# Side-chain swaps in a nanobody designed against a nucleotidyl transferase domain protein

The surface covered by the binder consisted mainly of the target's N-terminal loop and the helix that follows it, with part of a later helix at the edge. The target was a polymerase nucleotidyl transferase domain-containing protein from Verrucomicrobiota, and the binder was a 122-residue nanobody (VHH).

Target sequence: MQLKDHIPVAYARRLAHSIGRYLKDRYGATKVLLFGSLTLGAYNPDFSDIDVYFEGVREELVASAMADCRRNFGERDSMGRKRIDYVQAEHLAPEQRDRISKVGEEI

Starting binder sequence: QVQLQESGGGLVQAGGSLRLSCAVSGSTVSDLAMDWYRQAPGKQRELVASLAEGFPIEYADSVKGRFTITRDNAKNTVYLQMNSLKPEDTAVYYCHADPLPGDTGRILENYWGQGTQVTVSS

Co-folded model of the target and the binder:
């Protein structure tokens, strides 16, 4: 799926919530957070990405979960820019995981 | 295809009220996420209010308690009731619509109205 080049803030937030619901319901994610520019008031609809942190998906299912998310919700716009950043908690350095967990918005 | 027509803008004194309307054609309003944005000269377009089935209604902090977004399914129309207007509310107001996420597994399009000018005099 290809995303639009202009992604208004309300649409971006609804998309993040839909991703979170999907990961929890279909893949058993235990926590999904929105973070980055959307939560910091610095979001630009023409080029900012949507940062979605997830944890608790069983490792053997993560590749399938990411493939399904990219198929159902997208990743890149028509300019080839990554507009959704799917961030698996288990791949982050411990300090990054702790920072996002403290300041991220639960979705 | 989907078309949005705003109306109800105009000149109003500070403390006054206006109701903006956004008539939708080419789709059923309840199948869409419906938003209001505004843009003042020299500023970025900013979200004012958002209404989508299955999601919380959202308002910009600067308008909370003064503005109310509503939907009339029978008239296929979304409204923005604007009370206690301030000069800083002066902007072009745009209706915006998009398909609800997850409905088709595809994110195809968003739609903008032409905009309606709201001018609040002190």
């Amino acid at each position: 799926m290809q995303l639009k080049d202009h992604i208004p803030v309300a649409y971006a937030r609804r998309l993040a919530h839909s991703i979170g619901r999907y990961l929890k319901d279909r893949y058993g994610a235990t926590k999904v957070l929105l973070f980055g520019s959307l939560t910091l008031g610095a979001y630009n609809p023409d080029f900012s990405d949507i940062d979605v942190y997830f944890e608790g998906v069983r490792e053997e299912l993560v590749a399938s979960a990411m493939a399904d998310c990219r198929r159902n919700f997208g990743e890149r716009d028509s300019m080839g820019r990554k507009r959704i950043d799917y961030v698996q908690a288990e791949h982050l350095a411990p300090e990054q995981r702790d920072r996002i967990s403290k300041v991220g918005e639960e979705i | 295809q989907v078309q949005l027509q705003e109306s109800g803008g105009g000149l109003v004194q500070a403390g006054g009220s206006l109701r903006l309307s956004c008539a939708v054609s080419g789709s059923t309003v309840s199948d869409l996420a419906m938003d209001w944005y505004r843009q003042a000269p020299g500023k970025q377009r900013e979200l004012v209010a958002s209404l989508a089935e299955g999601f919380p209604i959202e308002y910009a902090d600067s308008v909370k308690g003064r503005f109310t977004i509503t939907r009339d399914n029978a008239k296929n129309t979304v409204y923005l009731q604007m009370n206690s207007l301030k000069p800083e509310d002066t902007a072009v107001y745009y209706c915006h619509a998009d398909p609800l996420p997850g409905d088709t597994g595809r994110i195809l399009e968003n739609y903008w109205g032409q905009g309606t000018q709201v001018t609040v005099s002190s």

All structures and effects on binding were computed, and none was measured. Residues are numbered sequentially along each chain, not by an antibody scheme.

In the starting model, target R14 formed salt bridges with binder D35 and D98 and a hydrogen bond with binder S50, while binder A33, F55 and P101 lay against it. Binder Y37, H96 and W112 gathered around target P8, and binder L47 covered target V9 and A10. Each variant made swaps in the best binder so far, called the incumbent, and was compared with it.

## 1. A52->V/N110->V

Taken together, A52->V/N110->V appeared to disfavor predicted binding. Binder A52 in CDR2 had grazed target R14, and N110 in CDR3 had hydrogen-bonded to the backbone of target H6. A valine side chain cannot form that bond, but the variant could not be placed reliably and neither swap was tested alone. The starting design remained the incumbent.

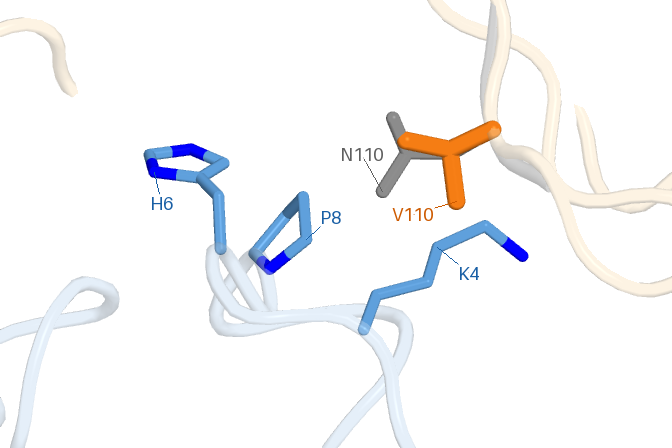
N110->V is overlaid on the earlier pose, with the old side chain gray, the new one orange and target K4, H6 and P8 blue. Only one of the repeated predictions is pictured each time, with dashes for its possible hydrogen bonds; the text goes by what most predictions agree on, which may be fewer bonds.

## 2. A33->G/H96->F

Introducing A33->G/H96->F greatly raised the binder's predicted affinity. In CDR3, H96 had rested on target P8, whereas F96 reached target Y11 as well. Phenylalanine plausibly suited these rings better than the more polar histidine. In CDR1, glycine gave up most of the contact that A33 had made with target R14.

Elsewhere, binder F55 gained contact with target H17, and binder N110 lost its hydrogen bond to target H6. The improvement could not be assigned to either swap, and both were carried forward in the new incumbent.

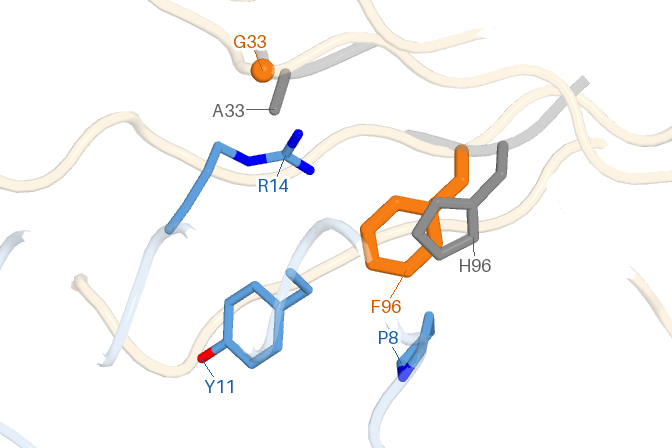
H96->F and A33->G are shown with target P8, Y11 and R14.

## 3. F55->W/D98->W

Modeling suggested that F55->W/D98->W greatly loosened binding relative to the incumbent. Binder F55 in CDR2 had lain against target R14 and H17, while D98 in CDR3 had touched target Y11 and paired with the charge of R14. No dependable pose emerged. Replacing a salt bridge with added bulk near the arginine was a likely cause, and the pair was dropped.

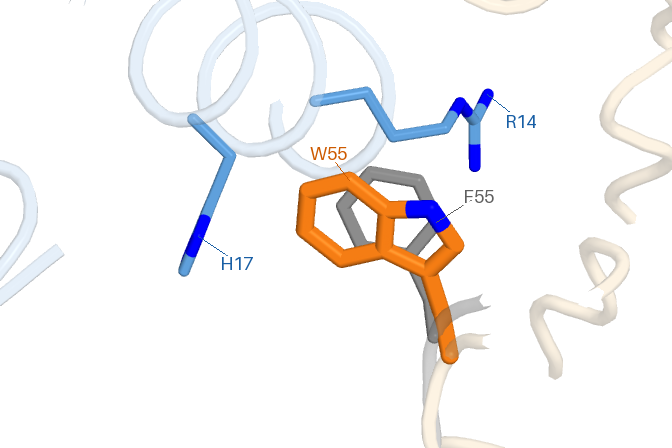
F55->W is superimposed on the earlier pose beside target R14 and H17.

## 4. G33->Y/F96->W

Bearing G33->Y/F96->W, the binder was predicted to bind far less strongly. Binder G33 had only brushed target R14, and F96 had fitted against target P8 and Y11. Both swaps added volume at the center of the interface and may have crowded it, although no reliable structure was available to show this.

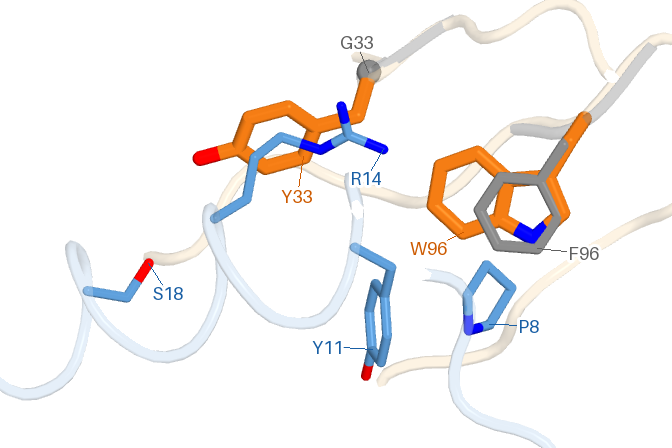
F96->W and G33->Y are laid onto the earlier pose with target P8, Y11, R14 and S18.

## 5. F96->W/L100->Y

Computed binding after F96->W/L100->Y was far worse than that of the incumbent. Tryptophan again replaced the ring lying on target P8 and Y11, this time alongside a swap at CDR3 L100, which had scarcely reached target R14. The pose was again uncertain. The repetition cast suspicion on binder W96, but its partner swap could have been responsible each time.

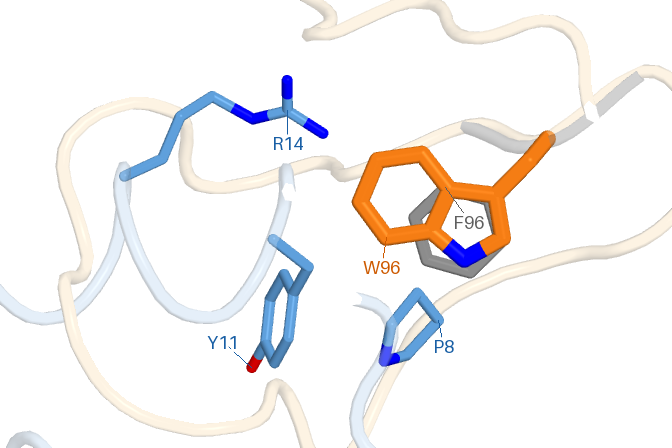
F96->W is overlaid on the earlier pose near target P8, Y11 and R14.

## 6. N110->H

Taken on its own, N110->H appeared to disfavor binding in the model. In the incumbent, binder N110 leaned on target K4. Histidine kept that contact and added target Y11, which also gained a hydrogen bond with the backbone of binder L108. These additions did not explain the decline, and asparagine was retained.

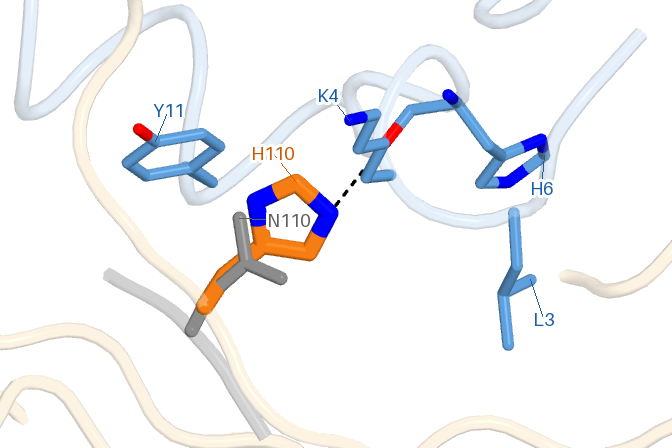
N110->H is shown with target L3, K4, H6 and Y11.

## 7. D35->T/F55->K

Introducing D35->T/F55->K sharply lowered the expected affinity. Threonine removed the CDR1 carboxylate that had paired with target R14, and lysine put a positive charge where binder F55 had covered target R14 and H17. The model found no convincing placement. Both swaps probably made the site less hospitable to arginine.

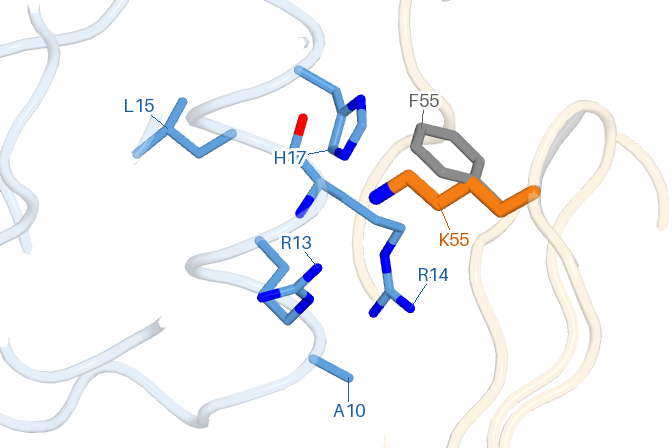
F55->K is laid onto the earlier pose with target A10, R13, R14, L15 and H17.

## 8. D35->Q

The calculation suggested that D35->Q, versus the incumbent, greatly loosened binding. Glutamine is polar but longer than aspartate and uncharged, so it could not reproduce the salt bridge to target R14. No trustworthy pose remained. This single swap showed that binder D35 mattered in its own right, probably through its charge and short reach.

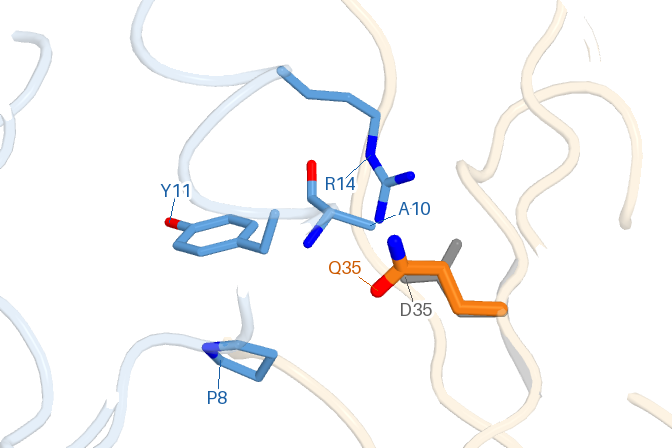
D35->Q is superimposed on the earlier pose with target P8, A10, Y11 and R14.

## 9. D35->L/I107->M

With D35->L/I107->M, the binder was expected to bind much less strongly. Leucine put a hydrocarbon in place of the acid facing target R14, while CDR3 I107 had been only at the fringe of target N72. The new contacts could not be established. Given variant 8, losing binder D35 seemed the likelier cause, and the incumbent stood.

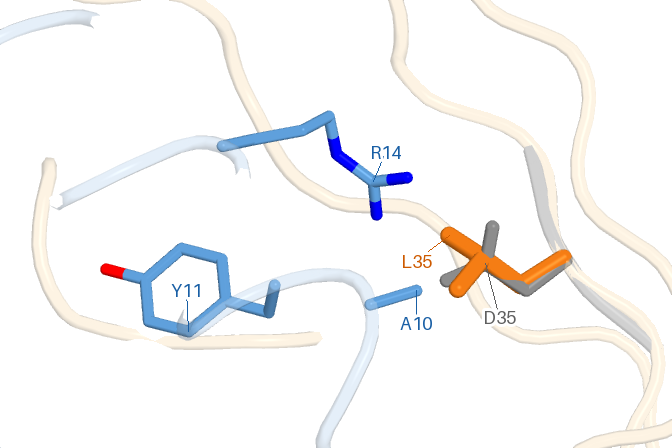
D35->L is overlaid on the earlier pose beside target A10, Y11 and R14.

## 10. S50->T

Predicted binding after S50->T was far worse than the incumbent's. Binder S50 in CDR2 had hydrogen-bonded to target R14. Threonine retains a hydroxyl, yet the variant had no well-defined pose. Its extra methyl group may have crowded the site or turned the hydroxyl away from the arginine.

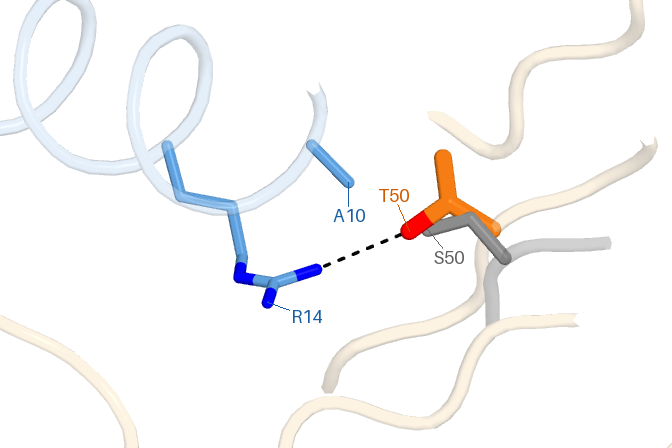
S50->T is shown with target A10 and R14.

## 11. P99->N

By itself, P99->N appeared to strongly favor predicted binding. Neither proline nor asparagine at this CDR3 position made a lasting contact with the target. The pose shifted, however, and the neighboring binder L100 settled against target Y11, R14 and L15.

Proline restricts the backbone, so its removal may have let the loop bring the leucine onto the target helix. This variant became the incumbent, carrying P99->N along with A33->G/H96->F.

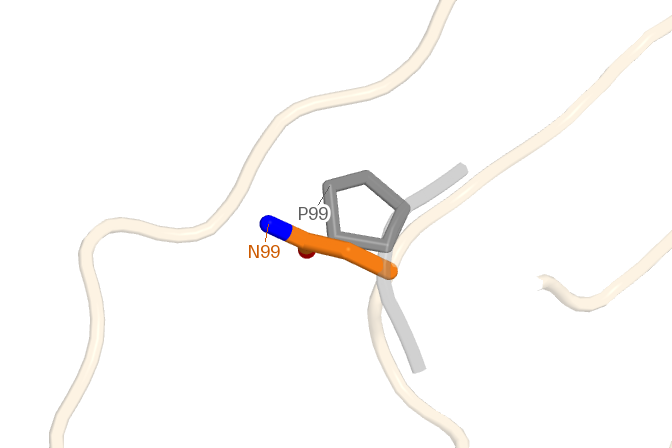
P99->N is shown with no target residue near enough to be drawn.

## 12. S50->F/L108->I

Introducing S50->F/L108->I greatly lowered computed affinity. The binder adopted a different pose, in which F50 lay on target P8 and the serine's hydrogen bond to target R14 was gone. In CDR3, L108 had touched target M1 and F73. Isoleucine kept these, reached target L15 and formed a backbone-to-backbone hydrogen bond with target N72. In light of variant 10, the loss of binder S50 probably outweighed these additions.

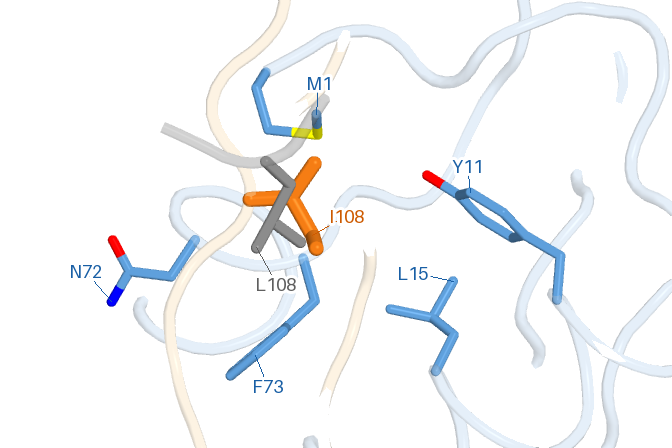
L108->I is shown among target M1, Y11, L15, N72 and F73.

## 13. F96->L/L108->W

The modeled complex suggested that F96->L/L108->W loosened binding by a wide margin. Binder L96 still touched target P8 but no longer Y11. Tryptophan at binder position 108 left target M1 and F73 for K4, H6, I7, P8 and Y11.

As the pose shifted, binder Y37 traded target P8 for packing and a hydrogen bond at V9, and the backbone of binder G54 bonded to target R21. Binder L100 lost target Y11 and R14. The new contacts apparently did not make up for the disturbed central packing.

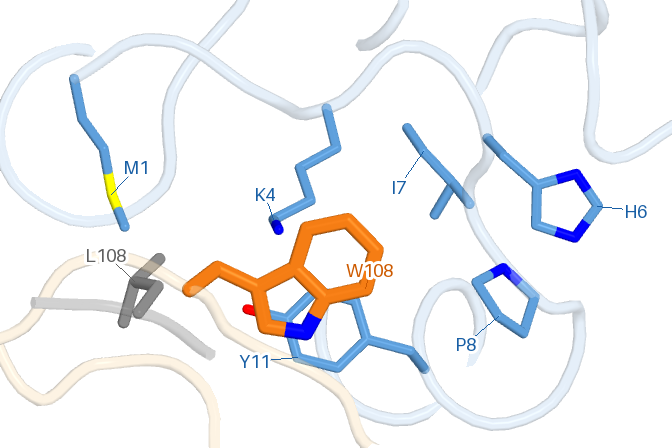
L108->W is shown with target M1, K4, H6, I7, P8 and Y11, with the old binder laid onto the new pose.

## 14. F96->Y/L108->P

Carrying F96->Y/L108->P, the binder was predicted to bind less strongly. Binder Y96 kept target P8 but lost Y11, and binder P108 kept target M1 but lost F73. In the shifted pose, binder L100 left target Y11, R14 and L15, and binder P101 took over at Y11 and R14. Binder E58 also formed a salt bridge with target R13. These replacements may have offered partial compensation, but the effects of the swaps could not be separated.

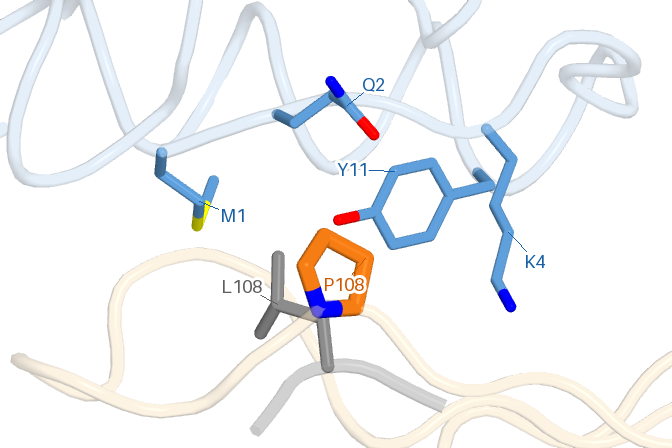
L108->P is shown near target M1, Q2, K4 and Y11, with the old binder aligned to the new pose.

## 15. G33->T

Modeled binding after G33->T was far worse than that of the incumbent. Binder G33 had skimmed target R14, whereas T33 lay against target Y11 in a different pose. The incumbent's arrangement may have left no room for a branched side chain here, and glycine was kept.

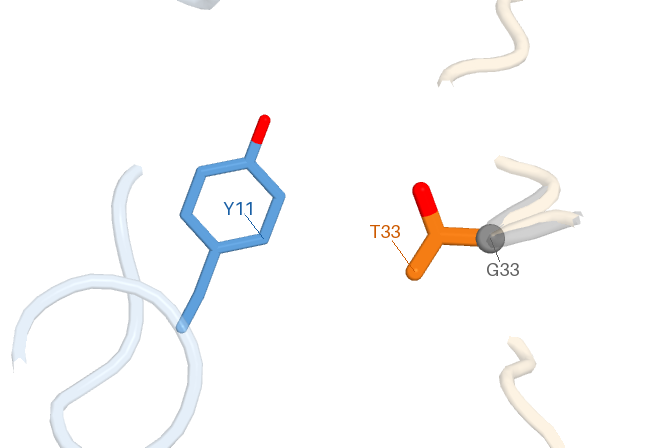
G33->T is shown beside target Y11, with the old binder superimposed on the new pose.

## 16. S50->D/L100->F

As a pair, S50->D/L100->F appeared to strongly disfavor computed binding. Aspartate replaced the serine bonded to target R14, and phenylalanine replaced the leucine fitted against target Y11, R14 and L15. The complex could not be modeled with confidence. Excess negative charge near binder D35 and D98, a poorly fitting ring, or both could have been responsible.

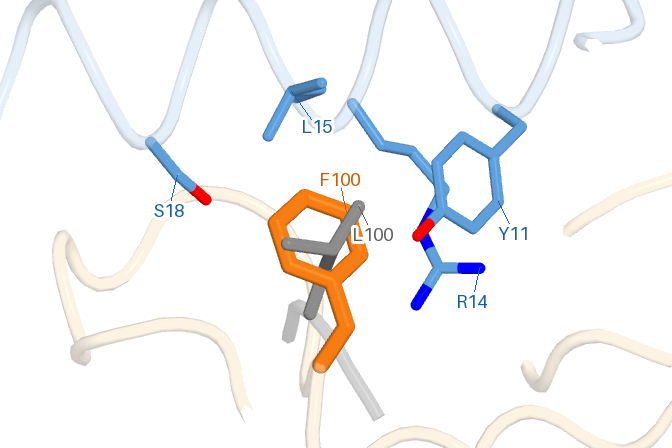
L100->F is shown with target Y11, R14, L15 and S18.

## 17. G33->D

Introducing G33->D greatly lowered predicted affinity. Where glycine had made only glancing contact, aspartate formed a salt bridge with target R14. The pose shifted, bringing binder A52, P101 and I107 against target R14, N72 and S78, respectively.

Meanwhile, binder Y37 lost its hydrogen bond to the backbone of target A10, binder L47 left target V9, and binder L100 left target Y11. The added charge pair seemed to come at the expense of the surrounding fit, and the swap was not kept.

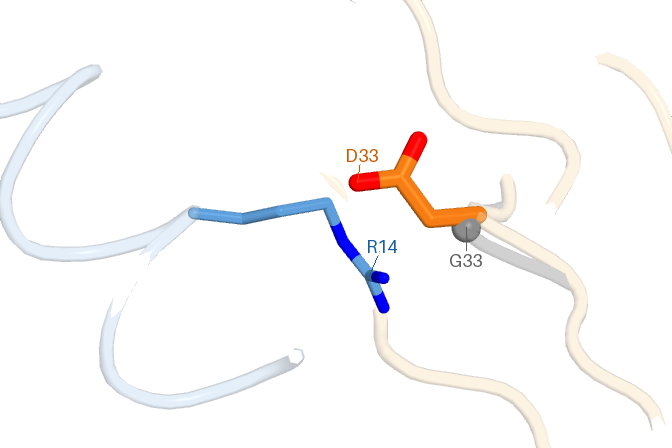
G33->D is shown beside target R14, with the old binder laid onto the new pose.

## The final design and what the predictions favor

The best design overall was variant 11, which carried A33->G/H96->F/P99->N. It was predicted to bind far better than the starting design, and its interface was modeled with confidence.

Final binder sequence: QVQLQESGGGLVQAGGSLRLSCAVSGSTVSDLGMDWYRQAPGKQRELVASLAEGFPIEYADSVKGRFTITRDNAKNTVYLQMNSLKPEDTAVYYCFADNLPGDTGRILENYWGQGTQVTVSS

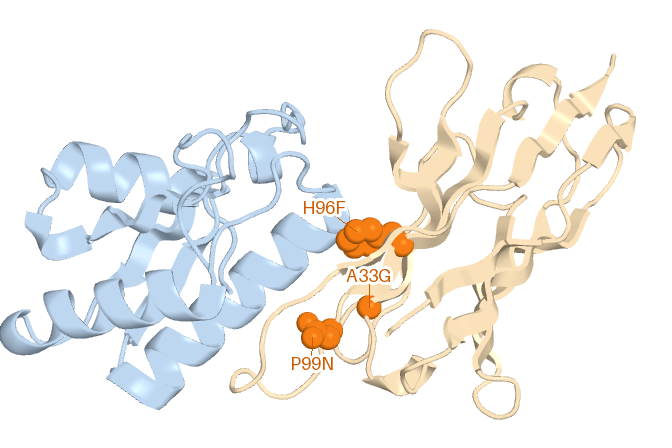
The whole final complex is shown with the target pale blue, the binder pale orange and the side chains that differ from the start as orange spheres.

The predictions favored a closely fitted site for target R14, with short acidic side chains at binder positions 35 and 98, serine at 50, and phenylalanine at 55 extending to target H17. Single swaps supported D35 and S50 directly. At nearby binder position 33, glycine was preferred to threonine or aspartate.

They also favored hydrophobic cover for the target's loop and helix. Binder Y37, F96 and W112 surrounded target P8, with F96 reaching target Y11 and Y37 bonding to the backbone of target A10. Binder L47 covered target V9 and A10, and binder L100 lay across target Y11, R14 and L15 once asparagine replaced the preceding proline. At the edge, binder L108 met target M1 and F73, while binder N110 hydrogen-bonded to target K4 and was preferred to histidine.

The predictions argued against removing the acids around target R14 or adding bulk or further charge beside them. Replacements of binder F96, L100 and L108 also fared poorly, although all were tested in pairs. They favored preserving the fit around target P8, Y11 and R14 over gaining new contacts that displaced it.